The target is an iron-sulfur cluster biosynthesis family protein from Bacillales.

Target sequence: MQAHERLITILRSAILSNVRKGRFLIGGVERDFDVFGTEILGNIIRVKFYLDEFEGPVTHASLLDHDYVMLVSGNVNFSKEDDGFMYVFDVPVISGEVVKP

Starting nanobody, numbered sequentially along the chain: QVQLVETGGGLVQAGGSLRLSCATSGFTFSKKAMGWYRQAPGKERELVASIISGGTAEYADSVKGRFTISRDNAKNTISLEMNSLKPDDTAVYYCNIVGDVEYIRNNWGQGTQVTVSS

Backbone model:
Amino acid sequence: MQAHERLITILRSAILSNVRKGRFLIGGVERDFDVFGTEILGNIIRVKFYLDEFEGPVTHASLLDHDYVMLVSGNVNFSKEDDGFMYVFDVPVISGEVVKP
Amino acid sequence: QVQLVETGGGLVQAGGSLRLSCATSGFTFSKKAMGWYRQAPGKERELVASIISGGTAEYADSVKGRFTISRDNAKNTISLEMNSLKPDDTAVYYCNIVGDVEYIRNNWGQGTQVTVSS
């Protein structure tokens, strides 16, 4: 089954229109951040968050919609220092075959 | 105490240009990502441009190529140069930190009105 470019365009728009917040478990506490920016990389949508506050081990990251429902999530393992840190989600539009131009 | 003061709005014809300015105080400006948001009547506030201390900027698709965000870390200000304005750009424009939601929730300024006539 092959995805055509029209379908990819529809899926990109749907993802971009629903992404709202990033939720990070930092030092055992959930913290929400606004989207800093997005980037389209072929069939991947990159969503960026600038983590400007808090220090400690970051153990979970999730991407949320406007109803605070998880769209993407996972366990992570890094330490956040006092400096600002750009965290990035790469969201695949489709995980199957894509018709290339 | 965080203060954010937006200026530079006004009425302009479609295709025109405006430059917005934001004076900030009460926080360590050089450590924060900053952004311009806008809110049209009956719509949610949306981020249109953002910039980190080092100058890397991001733009919403609707304004990319027309708007330019910049910052002056020495003066604790950010600016938004708006070119090729469209009626759909009509909104109140706000500056704020782009980051932790709890931190920025109560910091919004009065904004500056931008009105683009057709």

All structures and binding changes here are computed predictions, not laboratory observations.

Round 1. Is the binder's CDR2 replacement p.Ile52Asp affinity-enhancing, affinity-reducing or neutral?

Result: Strongly affinity-reducing, by prediction. Binder Ile52 rests against target Phe36 and Tyr50, whereas the aspartate variant has no reliable bound arrangement. A charged group probably suits these aromatic rings poorly. The starting nanobody remains the working design.

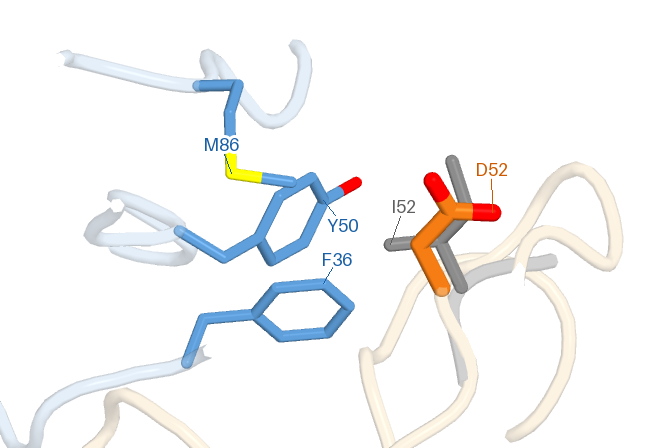
The p.Ile52Asp variant laid onto the earlier pose, with the old side chain gray, the new one orange, and target Phe36, Tyr50 and Met86 blue. These views use one predicted model apiece and draw its polar contacts as dashes; the discussion ignores those that don't recur across predictions.

Round 2. What does p.Val101Glu, in CDR3, do to affinity?

Result: It is predicted to lower it sharply, so valine stays. Binder Val101 lies against target Lys21, Asp32 and Phe33, pairing backbones with Asp32. The variant cannot be placed with confidence, perhaps because glutamate brings negative charge to an already acidic stretch.

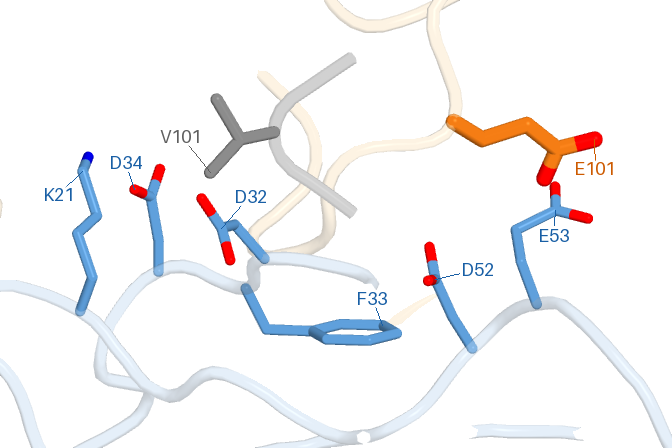
The p.Val101Glu variant on the earlier pose, with target Lys21, Asp32 and Phe33.

Round 3. Gain, loss or no change from p.Val98Ile in CDR3?

Result: A large predicted loss, and the replacement is dropped. Both side chains contact target Phe36, but binder Tyr37 loses its hydrogen bond to target Asp34. Even one extra carbon may disturb the fit.

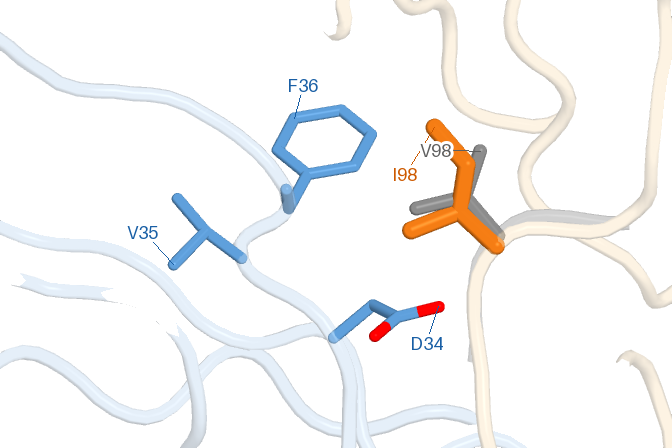
The p.Val98Ile site with target Asp34, Val35 and Phe36.

Round 4. In which direction do p.Ala33Pro in CDR1 and p.Ser50Pro in CDR2 together shift affinity?

Result: Steeply downward in the model, so neither is kept. Binder Pro50 still meets target Phe36 but lacks serine's hydrogen bond to its backbone. Binder position 33 keeps target Tyr50 while trading Phe36 for Asp52.

Elsewhere, binder Val98 parts from target Phe36, and target Asp52 loses its packing with binder Lys32 and its hydrogen bond to binder Asp100. Neither proline can be blamed separately.

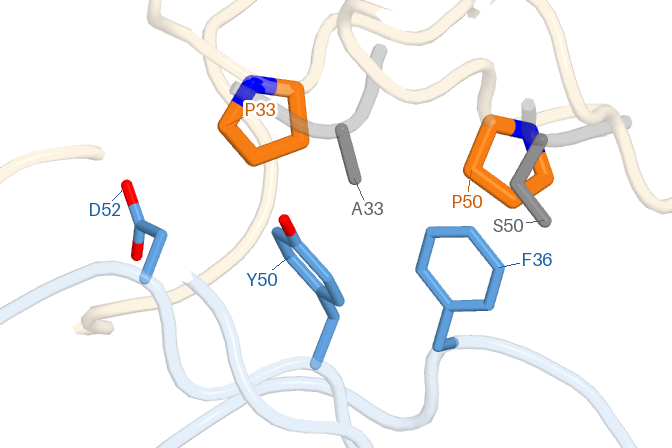
The p.Ala33Pro and p.Ser50Pro sites with target Phe36, Tyr50 and Asp52.

Round 5. Does p.Asp100His, in CDR3, favour binding or disfavour it?

Result: It disfavours predicted binding and is set aside. Like aspartate, histidine sits against target Phe33 and Phe54 and hydrogen-bonds through its backbone to target Asp52. The contacts do not explain the decline.

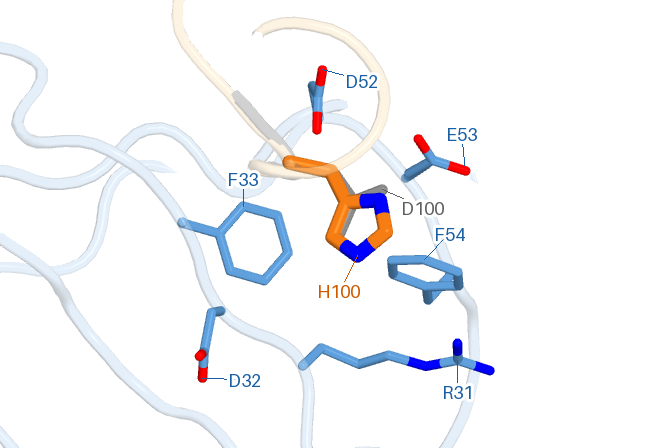
The p.Asp100His site with target Phe33, Asp52 and Phe54.

Round 6. Would you regret ordering p.Ile52Gly, binding-wise?

Result: Probably; modelled binding worsens, so isoleucine stays. Glycine hardly reaches target Phe36 and Tyr50. Binder Ser53 gains a hydrogen bond to that tyrosine, but target Asp52 loses its salt bridge with binder Lys32 and its hydrogen bond with binder Asp100. Together with round 1, this suggests that binder position 52 needs nonpolar bulk.

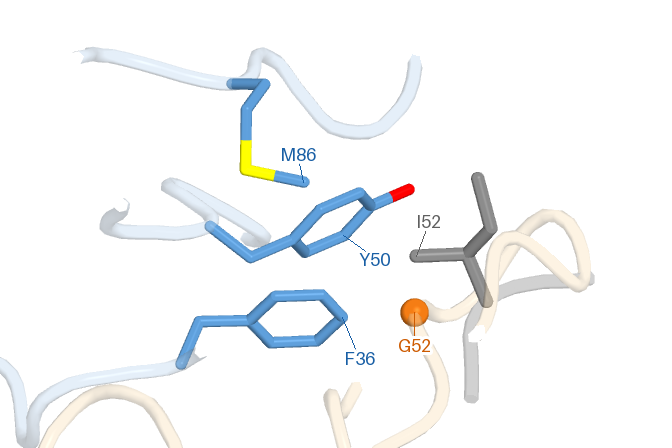
The p.Ile52Gly site with target Phe36, Tyr50 and Met86.

Round 7. Is p.Ile97Leu, in CDR3, affinity-enhancing, affinity-reducing or neutral?

Result: Severely affinity-reducing as computed, and not kept. Binder Ile97 only grazes target Asp52, yet leucine leaves no dependable binding mode. Isoleucine's branching may support the loop's shape, though the contacts cannot show this.

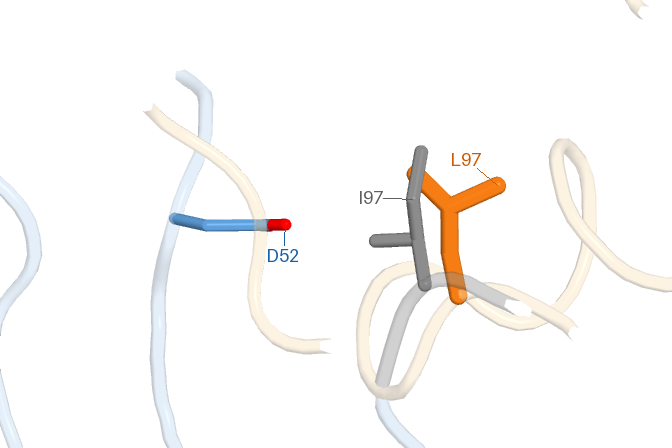
The p.Ile97Leu site with target Asp52.

Round 8. What does p.Gly99Glu, in CDR3, do to affinity?

Result: It greatly lowers predicted affinity, so glycine remains. Binder Gly99 shares a backbone hydrogen bond with target Asp34, and the variant finds no convincing fit. Glutamate may be too large here, or be repelled by nearby target acids.

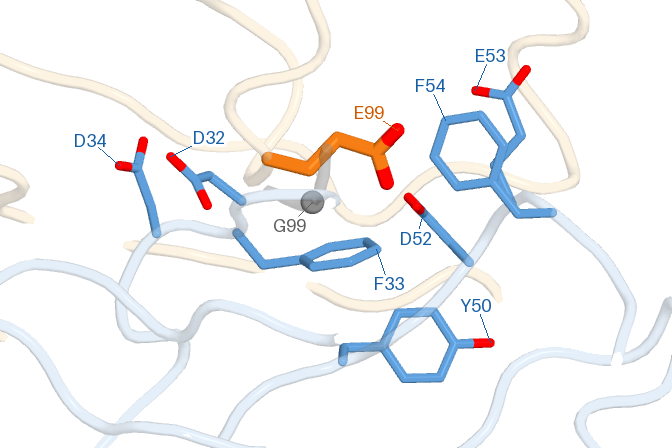
The p.Gly99Glu site with target Asp32, Phe33, Asp34 and Asp52.

Round 9. Gain, loss or no change from p.Ile51Leu in CDR2?

Result: A predicted gain, and Leu51 enters the working design. Both residues merely brush target Phe36, so direct contact does not account for the improvement.

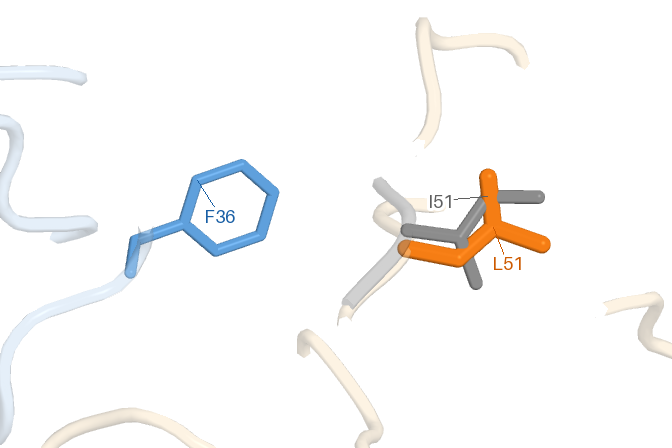
The p.Ile51Leu site with target Phe36.

Round 10. Which way do p.Lys32Arg in CDR1 and p.Asp100Tyr in CDR3 together shift affinity?

Result: Upward; affinity is expected to rise, and both join the working design. Binder Arg32 keeps lysine's salt bridges to target Asp52 and Glu53 and adds a hydrogen bond to the Asp52 backbone. Binder Lys31 gains a salt bridge to target Glu53.

Binder Tyr100 retains contact with target Phe33, Phe54 and Asp52, leaves Glu53, and now leans on and hydrogen-bonds to target Arg31. This round alone cannot divide the credit.

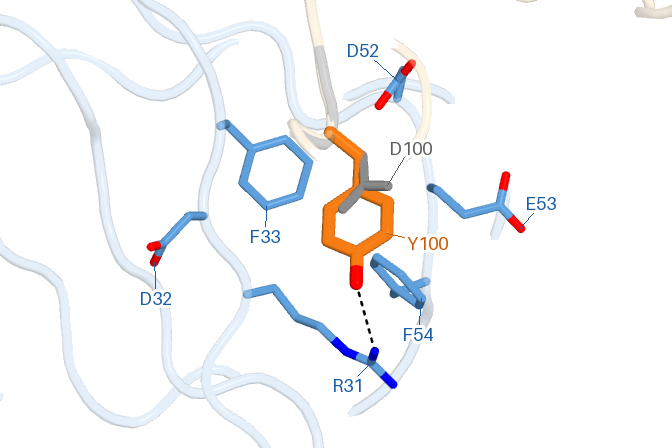
The p.Asp100Tyr site with target Arg31, Phe33 and Phe54.

Round 11. Do p.Ala33Tyr in CDR1 and p.Tyr103Asn in CDR3 together favour binding or disfavour it?

Result: They heavily disfavour it in the model, and both are dropped. Binder Ala33 nestles against target Phe36 and Tyr50, and binder Tyr103 against target Glu53, but the variant has no trustworthy placement. Crowding at the first site, lost contact at the second, or both could be responsible.

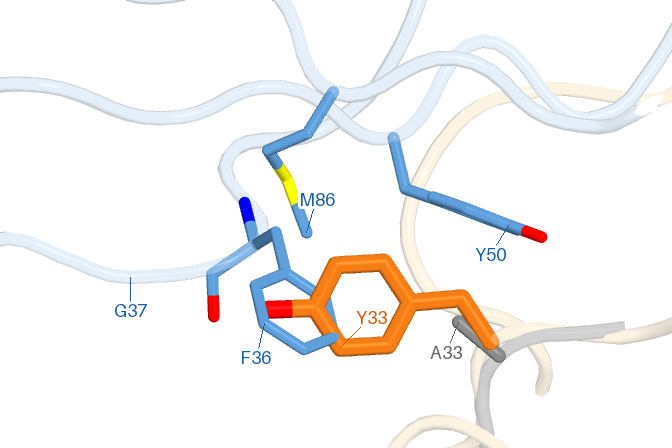
The p.Ala33Tyr replacement on the earlier pose, with target Phe36, Gly37 and Tyr50.

Round 12. Would you regret ordering p.Ile104Gly, in CDR3?

Result: No, predicted binding improves, and Gly104 is carried forward. Isoleucine touches target Asp34, while glycine makes no lasting contact. Binder Arg32 also loses its packing against target Asp52, and binder Tyr100 its hydrogen bond to target Arg31. These losses do not explain the gain; glycine might relieve loop strain.

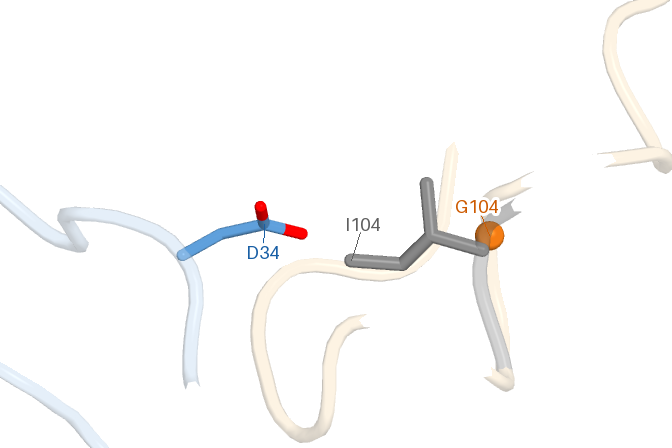
The p.Ile104Gly site with target Asp34.

Round 13. Is p.Ser50Ile affinity-enhancing, affinity-reducing or neutral?

Result: Strongly affinity-reducing, by prediction, so serine stays. Binder Ser50 touches target Phe36 and hydrogen-bonds to its backbone, whereas the variant lacks a credible bound position. Isoleucine, like proline earlier, has no hydroxyl, suggesting that a small hydrogen-bonding side chain matters here.

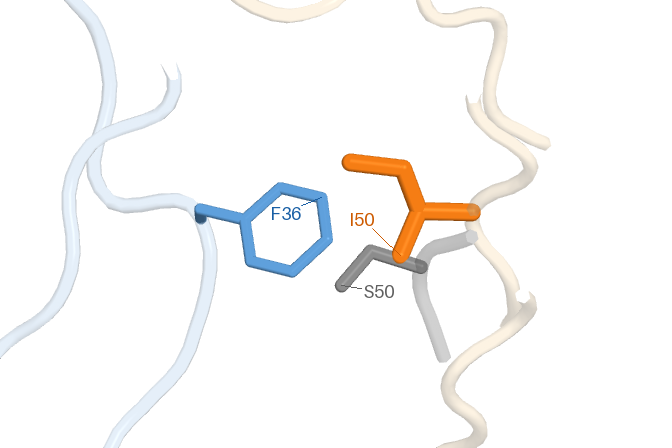
The p.Ser50Ile site with target Phe36.

Round 14. What does p.Tyr100Asp do to affinity?

Result: It lowers computed affinity sharply, so tyrosine stays. Aspartate keeps target Phe33 and Phe54 but exchanges Arg31 for Glu53. Binder Arg32 settles against target Asp52 and Glu53, while binder Tyr103 loses that glutamate. With Arg32 still present, this reversal isolates tyrosine's value, which plausibly comes from its ring spanning the aromatic patch and target Arg31.

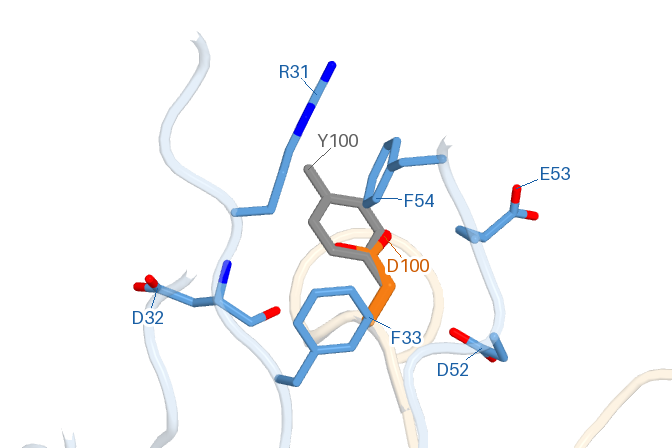
The p.Tyr100Asp site with target Arg31, Phe33, Glu53 and Phe54.

Round 15. Gain, loss or no change from p.Tyr100His?

Result: A predicted loss, and tyrosine is again retained. Histidine keeps target Phe33 and Phe54 and hydrogen-bonds to Glu53, but misses Arg31. Binder Lys31 and Tyr103 lose their contacts with target Glu53, while binder Arg32 regains packing against target Asp52. Histidine costs less than aspartate here yet trails it in round 5, so their order may depend on the surrounding sequence.

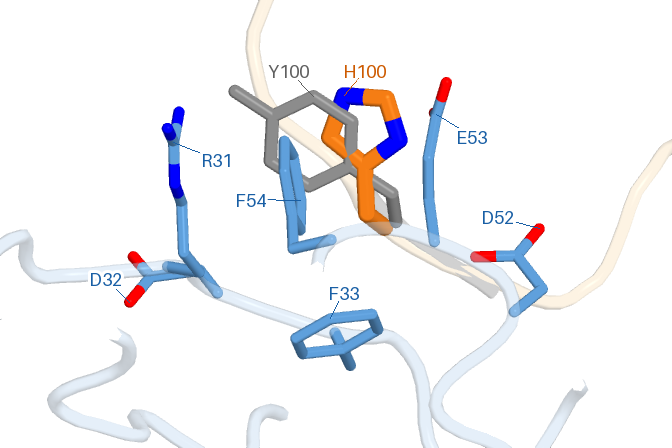
The p.Tyr100His site with target Arg31, Phe33, Glu53 and Phe54.

Round 16. In which direction does p.Thr56Gln, in CDR2, shift affinity?

Result: Neither; predicted affinity is about the same, and threonine stays. Threonine skims target Phe36, and the longer glutamine also skims target Lys48 and Met86, apparently too lightly to matter.

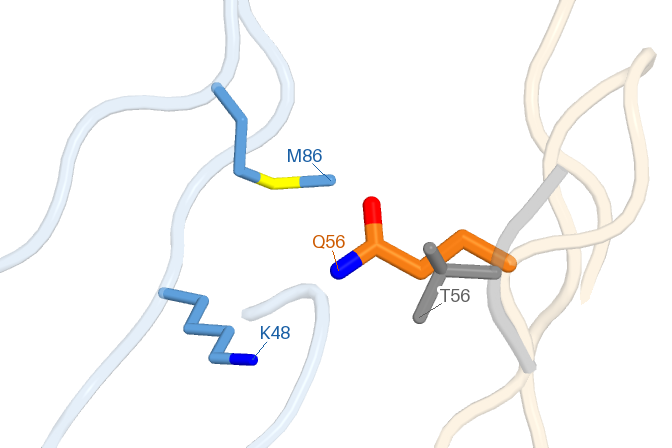
The p.Thr56Gln site with target Lys48 and Met86.

Round 17. Does p.Leu51Val favour binding or disfavour it?

Result: Neither, it seems from the model, so the working design keeps leucine. Both side chains have only marginal contact with target Phe36.

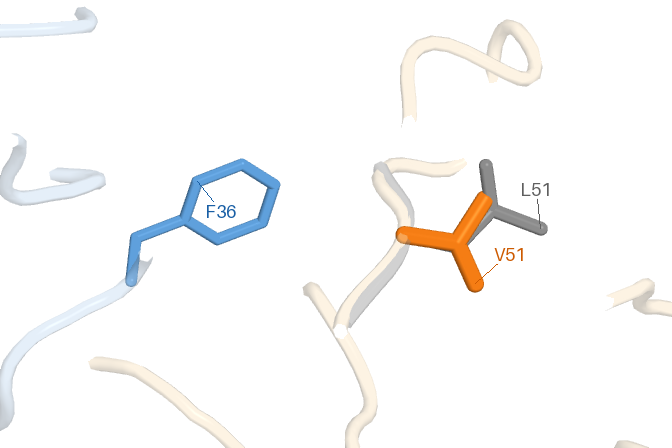
The p.Leu51Val site with target Phe36.

The best design carries p.Lys32Arg, p.Ile51Leu, p.Asp100Tyr and p.Ile104Gly. Its interface is confidently modelled, and it is predicted to bind far better than the starting nanobody.

Final sequence: QVQLVETGGGLVQAGGSLRLSCATSGFTFSKRAMGWYRQAPGKERELVASLISGGTAEYADSVKGRFTISRDNAKNTISLEMNSLKPDDTAVYYCNIVGYVEYGRNNWGQGTQVTVSS

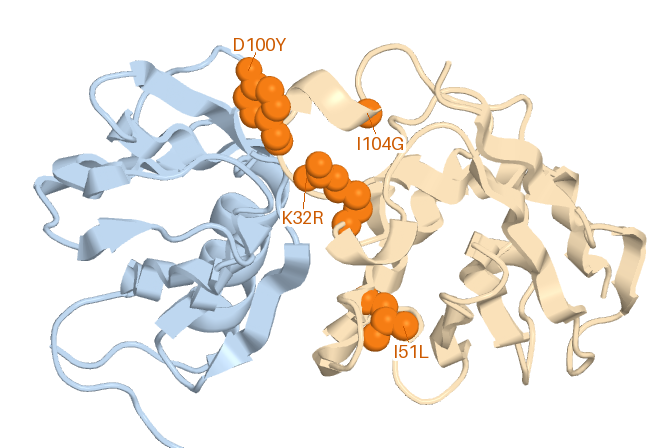
The final complex, with the target pale blue, the binder pale orange, and side chains that differ from the start as orange spheres.

The predictions favour a binder that fits closely around target Phe36, using small Ala33, nonpolar Leu47, Ile52 and Val98, and hydrogen-bonding Ser50. In CDR3, Gly99 and Val101 pair backbones with target Asp34 and Asp32, while tyrosine, the best residue tried at position 100, covers target Arg31, Phe33 and Phe54.

Complementary charges surround this core: binder Lys31 meets target Glu53 and Asp82, binder Arg32 meets target Asp52 and Glu53, and binder Glu44 and Glu58 meet target Arg20 and Lys48, respectively. Binder Ile97, Gly104 and leucine or valine at position 51 are favoured despite little direct contact.

In the binder, the predictions argue against acids at positions 52, 99, 100 and 101, removing the side chain at 52, adding bulk at 98, and giving up the hydroxyl at 50.